User: The target is an Nmd3 N-terminal domain-containing protein from a Candidatus Woesearchaeota archaeon: MQKQHNAEYFEAIIQIRPLNKEVIEYVFDLIKKRRDVFVSKTNFEKYGCDIYISDQRYAKSIGKRLKARFKGGILKKSMKLHSYSRIKSKKIYRVTICFRYENENQKDL

The starting antibody Fv is: VH: EVQLQESGPSLVKPSQTLSLTCSVTGVSDDDFDWNWIRKFPGNKFEYMGYIFFDGGTYYNPSLKSRISFTRDTSKNQFYLKLNSVTTEDTATYYCAINSDLIWGAGTTVTVSS VL: DVVMTQSPVSLPVSLGDQASISCRSSQSLLYFGIVTYLHWFLQKPGQSPKLLIYKNLNRASGVPDRFSGSGSGTDFTFKISRVEAEDLGVYFCFQTQHPPETFGGGTKLEIK

Predicted structure:
């Protein structure tokens, strides 16, 4: 039950490298289909986009979908302990899913 | 060439359960998202819900707990069950895949005694 | 639920004319300032719906460039630059930003 998460909460970062509008929009499409998952922030830079989402298990599923949808892409995953919640008596992990895909035209059309 | 075809009864009696099957051909894998949409007389579409690639489901609240979706990925089939139908469920039922919606041909279901 | 209002209900045209269809939503369809979840599809009598424009600005595969979408926020326009006989039918806007997803009431494109 996720009713205690504020809008800034995140469990995962989906990194898109390099910046690719089609890939980014596909990630947003997938996030929107899950009513219990939200985006807490995004960062856009020359080198790519970082999308912070509230559910790390779903981020891993998004990574799988990215690999299948954008053939030739390279997916890398890392997981680090982020913090410990004394109120919940459990460890809080952060997952980074990095998807690198250079098969498309680099400019957005 | 992705092709979707709905199948099931064309006539269902009130209070019965409507069961429909969506079959997909022309795809090479099973990572699609599946949708049911229906069209009532008078050009009124209603989005019924979806089953996501990971098995998660969403149902339009207007259908409450009457509706359920299942799938068989080995057969590329997607199933709709709608319980306790009334004449207000008379519609053409479409399946569609993905968020950009590739639509099936549709199947018309009449609910009548 | 987000109310999608299309106008006109019927749009009579001559072949070769421009056609313009309006769709308004009761709430913004813009997601994170980046993606607009407004789509357009066509249904001809006896046929399945066919997606034409997705995310407001993008033509679906195989859709001619005479079809385009524009607008933002809550006000959207679908245009056909030169109407052909194969374009006749009922056009619908459709939003996927706010569940439950909802449809416009349709615009029938027909010959004068």
């Amino acid at each position: 039950m996720q009713k205690q998460h504020n809008a800034e909460y995140f469990e995962a970062i989906i990194q898109i490298r390099p910046l690719n509008k089609e890939v980014i929009e596909y990630v947003f499409d997938l996030i929107k289909k899950r009513r219990d998952v939200f985006v807490s922030k995004t960062n856009f830079e020359k080198y790519g986009c970082d999308i912070y989402i509230s559910d790390q298990r779903y981020a891993k599923s998004i990574g799988k979908r990215l690999k299948a949808r954008f053939k030739g892409g390279i997916l890398k995953k890392s997981m680090k302990l982020h913090s410990y919640s004394r109120i919940k008596s459990k460890k809080i992990y952060r997952v980074t899913i990095c998807f690198r895909y250079e098969n498309e035209n680099q400019k957005d059309l | 060439e992705v092709q979707l075809q709905e199948s099931g009864p064309s006539l269902v009696k009130p209070s019965q359960t409507l069961s429909l099957t969506c079959s997909v051909t022309g795809v090479s894998d099973d990572d699609f998202d599946w949708n049911w949409i229906r069209k009532f007389p008078g050009n009124k579409f209603e989005y019924m819900g979806y089953i996501f690639f990971d098995g998660g489901t969403y149902y339009n609240p207007s259908l409450k707990s009457r509706i359920s979706f299942t799938r068989d990925t080995s057969k590329n089939q997607f199933y709709l069950k709608l319980n306790s139908v009334t004449t207000e469920d008379t519609a053409t039922y479409y399946c569609a895949i993905n968020s950009d919606l590739i639509w099936g041909a549709g199947t018309t279901v009449t609910v009548s005694s | 639920d987000v109310v999608m209002t299309q106008s006109p209900v019927s749009l009579p045209v001559s072949l070769g004319d421009q056609a313009s269809i309006s769709c308004r939503s009761s709430q913004s369809l813009l997601y994170f300032g980046i993606v607009t979840y407004l789509h357009w599809f066509l249904q001809k009598p006896g046929q399945s719906p066919k997606l034409l424009i997705y995310k407001n600005l993008n033509r679906a595969s195989g859709v001619p460039d005479r079809f385009s979408g524009s607008g933002s926020g809550t006000d959207f326009t679908f245009k056909i630059s030169r109407v052909e006989a194969e374009d006749l039918g009922v056009y619908f806007c459709f939003q996927t930003q706010h569940p439950p997803e909802t449809f416009g009431g349709g615009t029938k494109l027909e010959i004068k």

Where do they meet?

Expert: Numbering is sequential along each chain. HC and LC mark heavy- and light-chain residues, and unlabelled residues are the target's. The light chain covers hydrophobic Phe28, Val39 and Phe44, along with acidic Glu25 and Asp29. Both chains meet the basic stretch from Lys32 to Arg35, and the heavy chain reaches Arg65. All structures and binding effects here are computed and would need experimental confirmation.

User: If the starting design acquires LC F32Q, which way does binding move?

Expert: LC Phe32 rests against Val39. Predicted binding moves upward, making this the current lead. Glutamine keeps that contact, adds Phe28 and hydrogen-bonds to Thr42, so its amide probably suits the patch's polar edge.

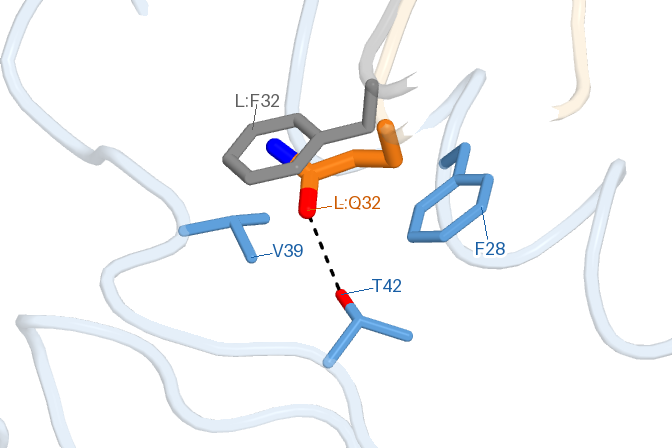
LC F32Q beside Phe28, Val39 and Thr42, with the old side chain gray, the new one orange and target residues blue. Here and below, any dashes link polar atoms that lie close in one sampled model; only those that persist from model to model count as bonds in the text.

User: Does LC Y31K + Q32M + I34M + Y37M gain or lose affinity?

Expert: The original residues cover Phe28, Lys32, Val39 and Phe44, and hydrogen-bond to Thr42 and Asp29. Predicted affinity falls sharply. No reliable pose emerges, and this mutant cannot single out a cause.

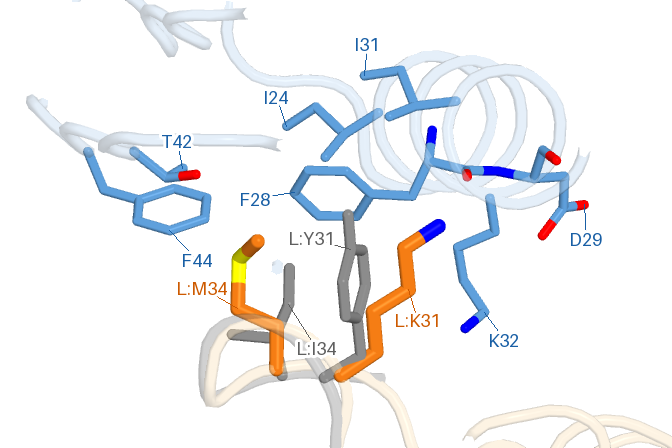
LC Y31K + I34M overlaid on the earlier pose, near Phe28, Lys32 and Phe44.

User: Is HC D30T harmful or helpful?

Expert: HC Asp30 has no lasting target contact in the current lead. The mutation is modelled as roughly neutral and is not kept. Threonine also finds no partner, which likely explains it.

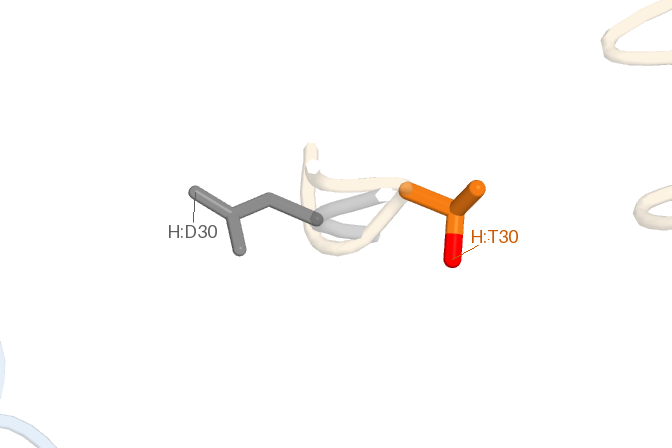
HC D30T, with the old binder overlaid on the new pose.

User: Where does LC Y31K alone take binding?

Expert: LC Tyr31 lies against Phe28 and Lys32. Expected binding goes steeply downward, with no dependable pose. Losing the ring probably removes important packing, and the new positive charge may repel Lys32. This mutation could by itself account for the earlier four-mutation loss.

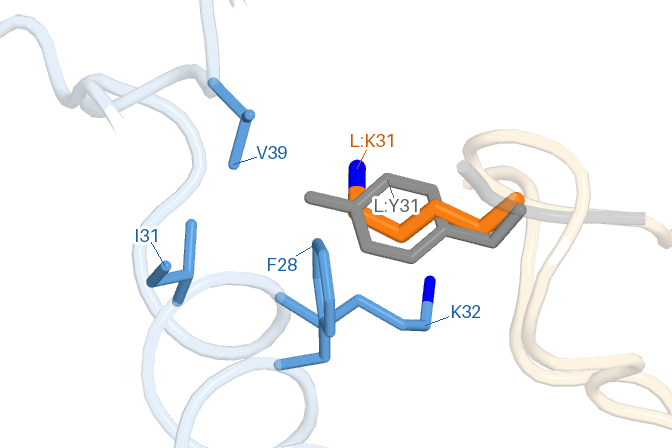
LC Y31K beside Phe28, Ile31, Lys32 and Val39.

User: Does LC I34F raise or lower affinity?

Expert: LC Ile34 touches Phe28 and Phe44. The mutant gains predicted affinity and becomes the current lead. Phenylalanine keeps both contacts and extends to Lys21, Ile24 and Glu25. Broader coverage of the helix likely explains the gain, although HC Phe53 loses contact with target Tyr58.

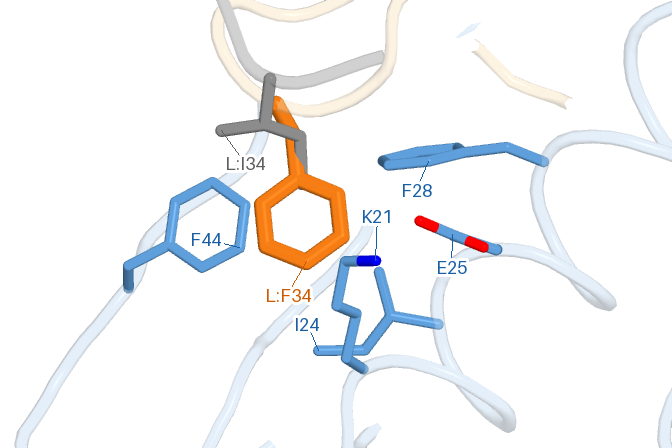
LC I34F among Lys21, Ile24, Glu25, Phe28 and Phe44.

User: Does HC F52L + HC S99D + LC Q97L + LC P99F help or harm the complex?

Expert: HC Phe52 contacts Leu30, Lys33, Arg34 and target Tyr58, while HC Ser99 grazes Asp29 and Lys33. LC Gln97 hydrogen-bonds to Lys32, and LC Pro99 meets Arg35. The combination is predicted to help and becomes the current lead.

HC Asp99 forms salt bridges with Lys32 and Lys33, despite lying against the like-charged Asp29. HC Leu52 retains Lys33 and Arg34, LC Leu97 only brushes Lys32 and Arg35, and LC Phe99 rests on Arg35. HC Phe53 gains contact with target Tyr58 and Ser61, and HC Tyr58 bonds to Arg35's backbone. Charge pairing is a plausible contributor, but no mutation is isolated.

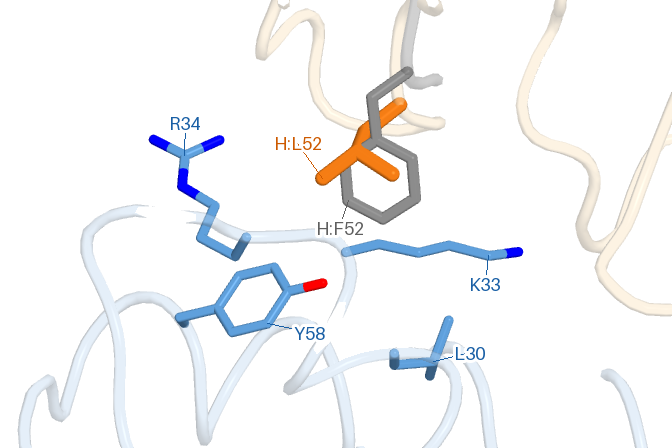
HC F52L beside target Leu30, Lys33, Arg34 and Tyr58.

User: If the current lead acquires HC N98G, how does binding shift?

Expert: HC Asn98 makes no consistent contact. Computed binding stays flat, so asparagine remains. Glycine merely skims Lys33, probably too lightly to matter.

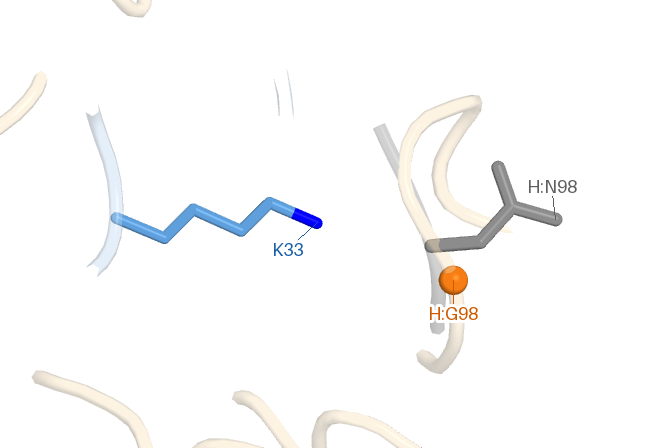
HC N98G near Lys33.

User: Is affinity gained or lost with HC D31T + LC F34L + LC N58A + LC L97F?

Expert: LC Phe34 spans the patch around Phe28. The others touch lightly: HC Asp31 at Arg65, LC Asn58 at Lys21, and LC Leu97 at Lys32 and Arg35. Predicted affinity is conserved, and the current lead stands.

LC Leu34 keeps only Phe28 and Phe44, LC Ala58 has no regular partner, and LC Phe97 grazes Lys32. The backbones of HC Thr31 and HC Asp29 bond to Arg65, while HC Asp29 also meets Ala68 and forms a salt bridge with Lys71. These additions may offset the lost packing.

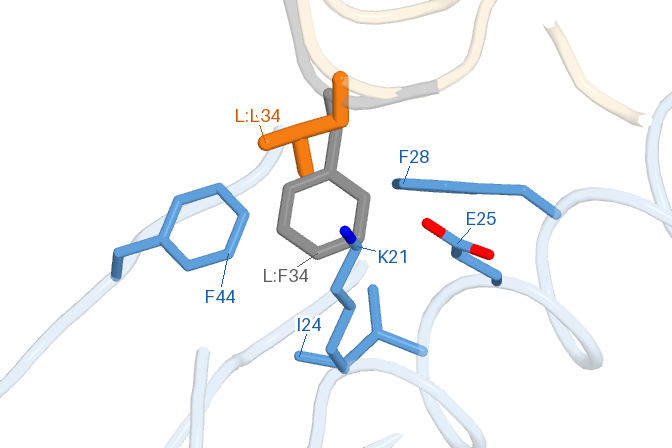
LC F34L among Lys21, Ile24, Glu25, Phe28 and Phe44.

User: Is HC G56V helpful or harmful?

Expert: HC Gly56 just reaches Arg34. The prediction is roughly neutral, so glycine stays. Valine settles against Arg34, but that extra contact apparently adds little.

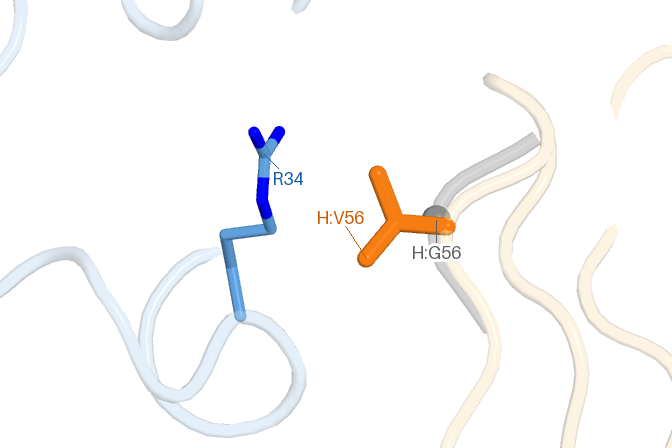
HC G56V beside Arg34.

User: Which direction does binding take with HC Y58F + LC Y31P + LC L97I + LC F99I?

Expert: HC Tyr58 lies along Arg34 and Arg35, bonding to the latter's backbone. LC Tyr31 covers Phe28 and Lys32, LC Leu97 brushes Lys32 and Arg35, and LC Phe99 meets Arg35. Predicted binding drops steeply.

LC Pro31 has no stable contact, and the neighboring LC Gln32, LC Phe34 and LC Val35 each lose some packing. HC Phe58 reaches Asp36 but lacks the hydrogen bond. LC Ile97 meets Lys32, while LC Ile99 and HC Tyr59's backbone engage Arg35. Losing LC Tyr31 is the likeliest cause, though the other mutations may contribute.

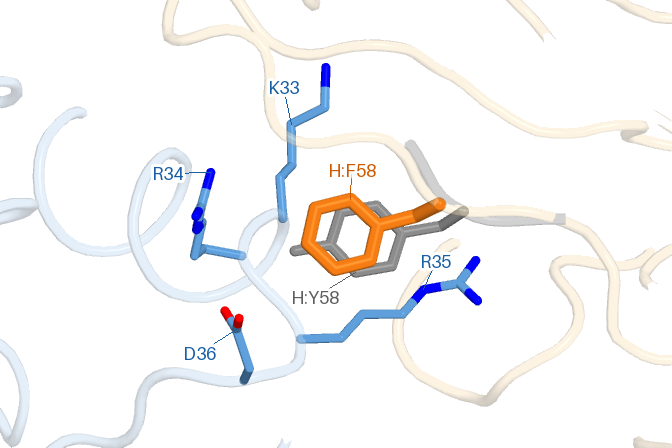
HC Y58F beside Lys33, Arg34, Arg35 and Asp36.

User: Does HC D30N + HC L52F + LC Y31K + LC L97P gain or lose affinity?

Expert: In the current lead, HC Asp30's backbone bonds to Arg65, and HC Leu52 contacts Lys33 and Arg34. LC Tyr31 rests on Phe28 and Lys32, and LC Leu97 skims Lys32 and Arg35. The computed loss is large. There is no trustworthy pose to interpret, but LC Y31K is suspect given its effect alone.

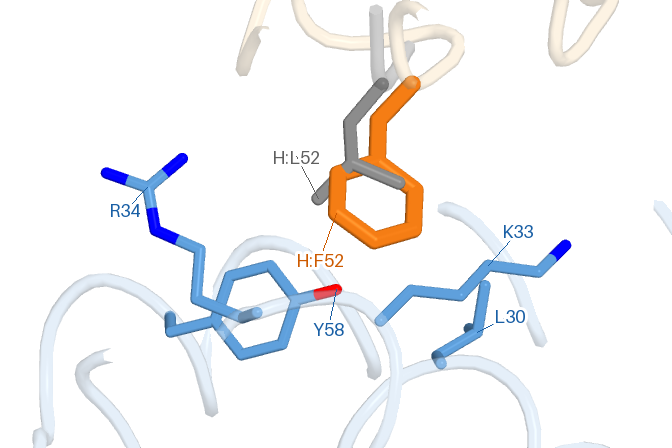
HC L52F overlaid on the earlier pose, near target Leu30, Lys33, Arg34 and Tyr58.

User: Does HC D33I harm or help?

Expert: HC Asp33 lies against Lys33 and forms a salt bridge with it. The modelled effect is about neutral, and aspartate stays. Isoleucine preserves the packing, while a new salt bridge from HC Asp31 to Arg65 may compensate for the lost one.

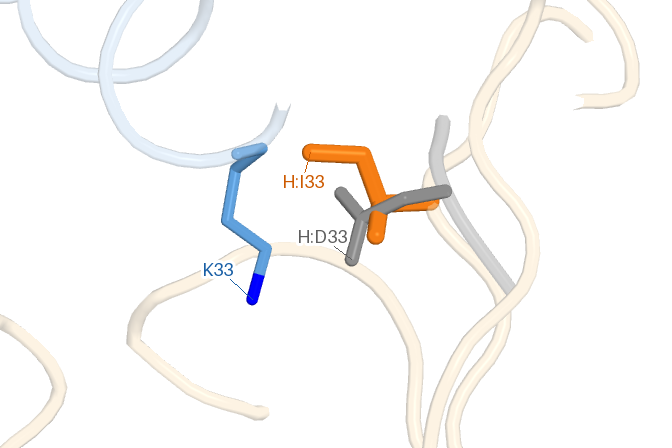
HC D33I beside Lys33.

User: Where does binding go with HC D29I + HC D30T + HC G56V + LC E101L?

Expert: HC Asp30 bonds to Arg65 and HC Gly56 grazes Arg34, while HC Asp29 and LC Glu101 lack steady partners in the current lead. Expected binding stays level, so nothing is carried forward. Of the new residues, only HC Val56 engages the target, at Arg34. HC Phe53 loses Leu30, and HC Asp99 loses its bridge to Lys33. The contacts do not explain why these losses are tolerated.

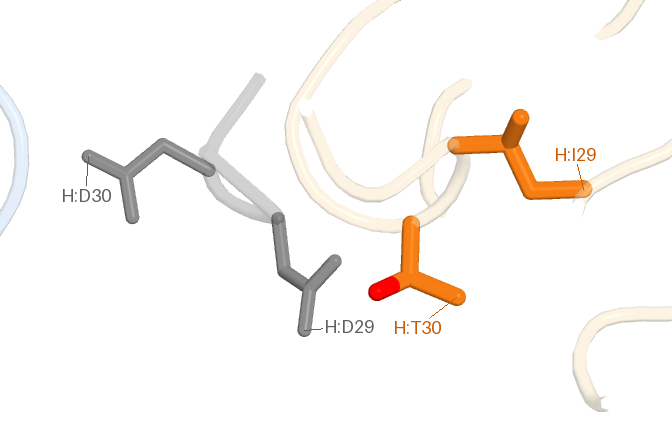
HC D29I + D30T, with the old binder overlaid on the new pose.

User: Does affinity rise or fall with HC D30T + HC G56V + HC T57I + LC E101P?

Expert: HC Asp30 bonds to Arg65, HC Gly56 brushes Arg34, and the other two have no persistent contact. Predicted affinity holds, leaving the current lead in place. The Arg65 bond disappears, HC Val56 meets Arg34, and LC Thr96 gains a hydrogen bond to Lys32, possibly an even trade.

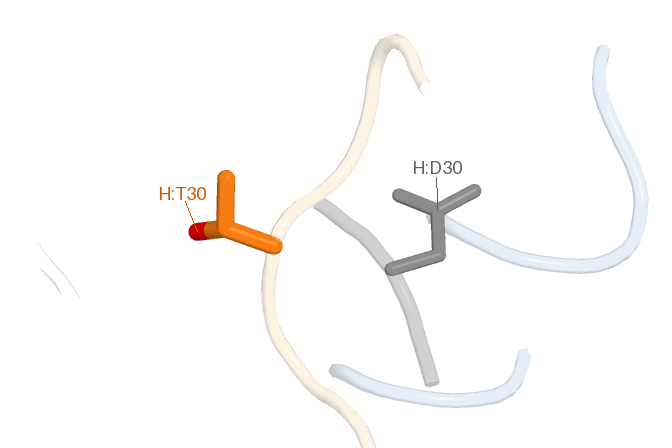
HC D30T, with the old binder placed on the new pose.

User: Is HC D30E good or bad for the complex?

Expert: HC Asp30 reaches Arg65 through its backbone. The mutation is predicted to be roughly neutral and is not adopted. Glutamate makes no lasting contact, suggesting that this bond is dispensable.

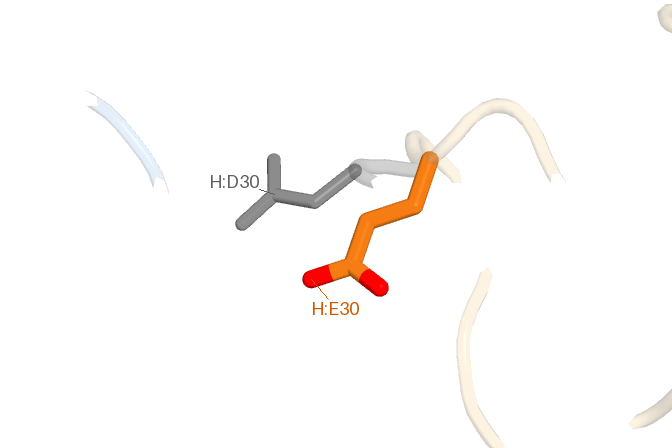
HC D30E, with the old binder superimposed on the new pose.

User: Which design is best overall?

Expert: The one carrying HC F52L + S99D and LC F32Q + I34F + Q97L + P99F, which is predicted to bind far better than the start: VH: EVQLQESGPSLVKPSQTLSLTCSVTGVSDDDFDWNWIRKFPGNKFEYMGYILFDGGTYYNPSLKSRISFTRDTSKNQFYLKLNSVTTEDTATYYCAINDDLIWGAGTTVTVSS VL: DVVMTQSPVSLPVSLGDQASISCRSSQSLLYQGFVTYLHWFLQKPGQSPKLLIYKNLNRASGVPDRFSGSGSGTDFTFKISRVEAEDLGVYFCFQTLHFPETFGGGTKLEIK

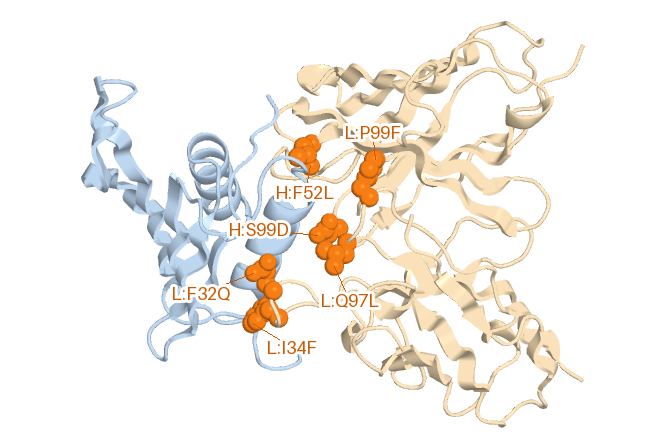
The final complex, with the target pale blue, the binder pale orange and mutated side chains as orange spheres.

User: What does this target want from a binder?

Expert: The predictions favor aromatic packing around Phe28 from LC Tyr31 and LC Phe34, with polar LC Gln32 reaching Thr42. The best design also retains LC Tyr37 bonded to Asp29 and LC Lys55 paired with Glu25 and Asp29.

Along the basic stretch, they favor a combination of acids, HC Asp54 and HC Asp99, with packing from HC Tyr50, HC Leu52, HC Tyr58 and LC Phe99, though individual contributions remain unresolved. HC positions 30, 33, 56 and 98 tolerate the substitutions tried without clear benefit. Above all, the predictions argue against replacing LC Tyr31: every mutant with lysine or proline there is expected to bind far worse.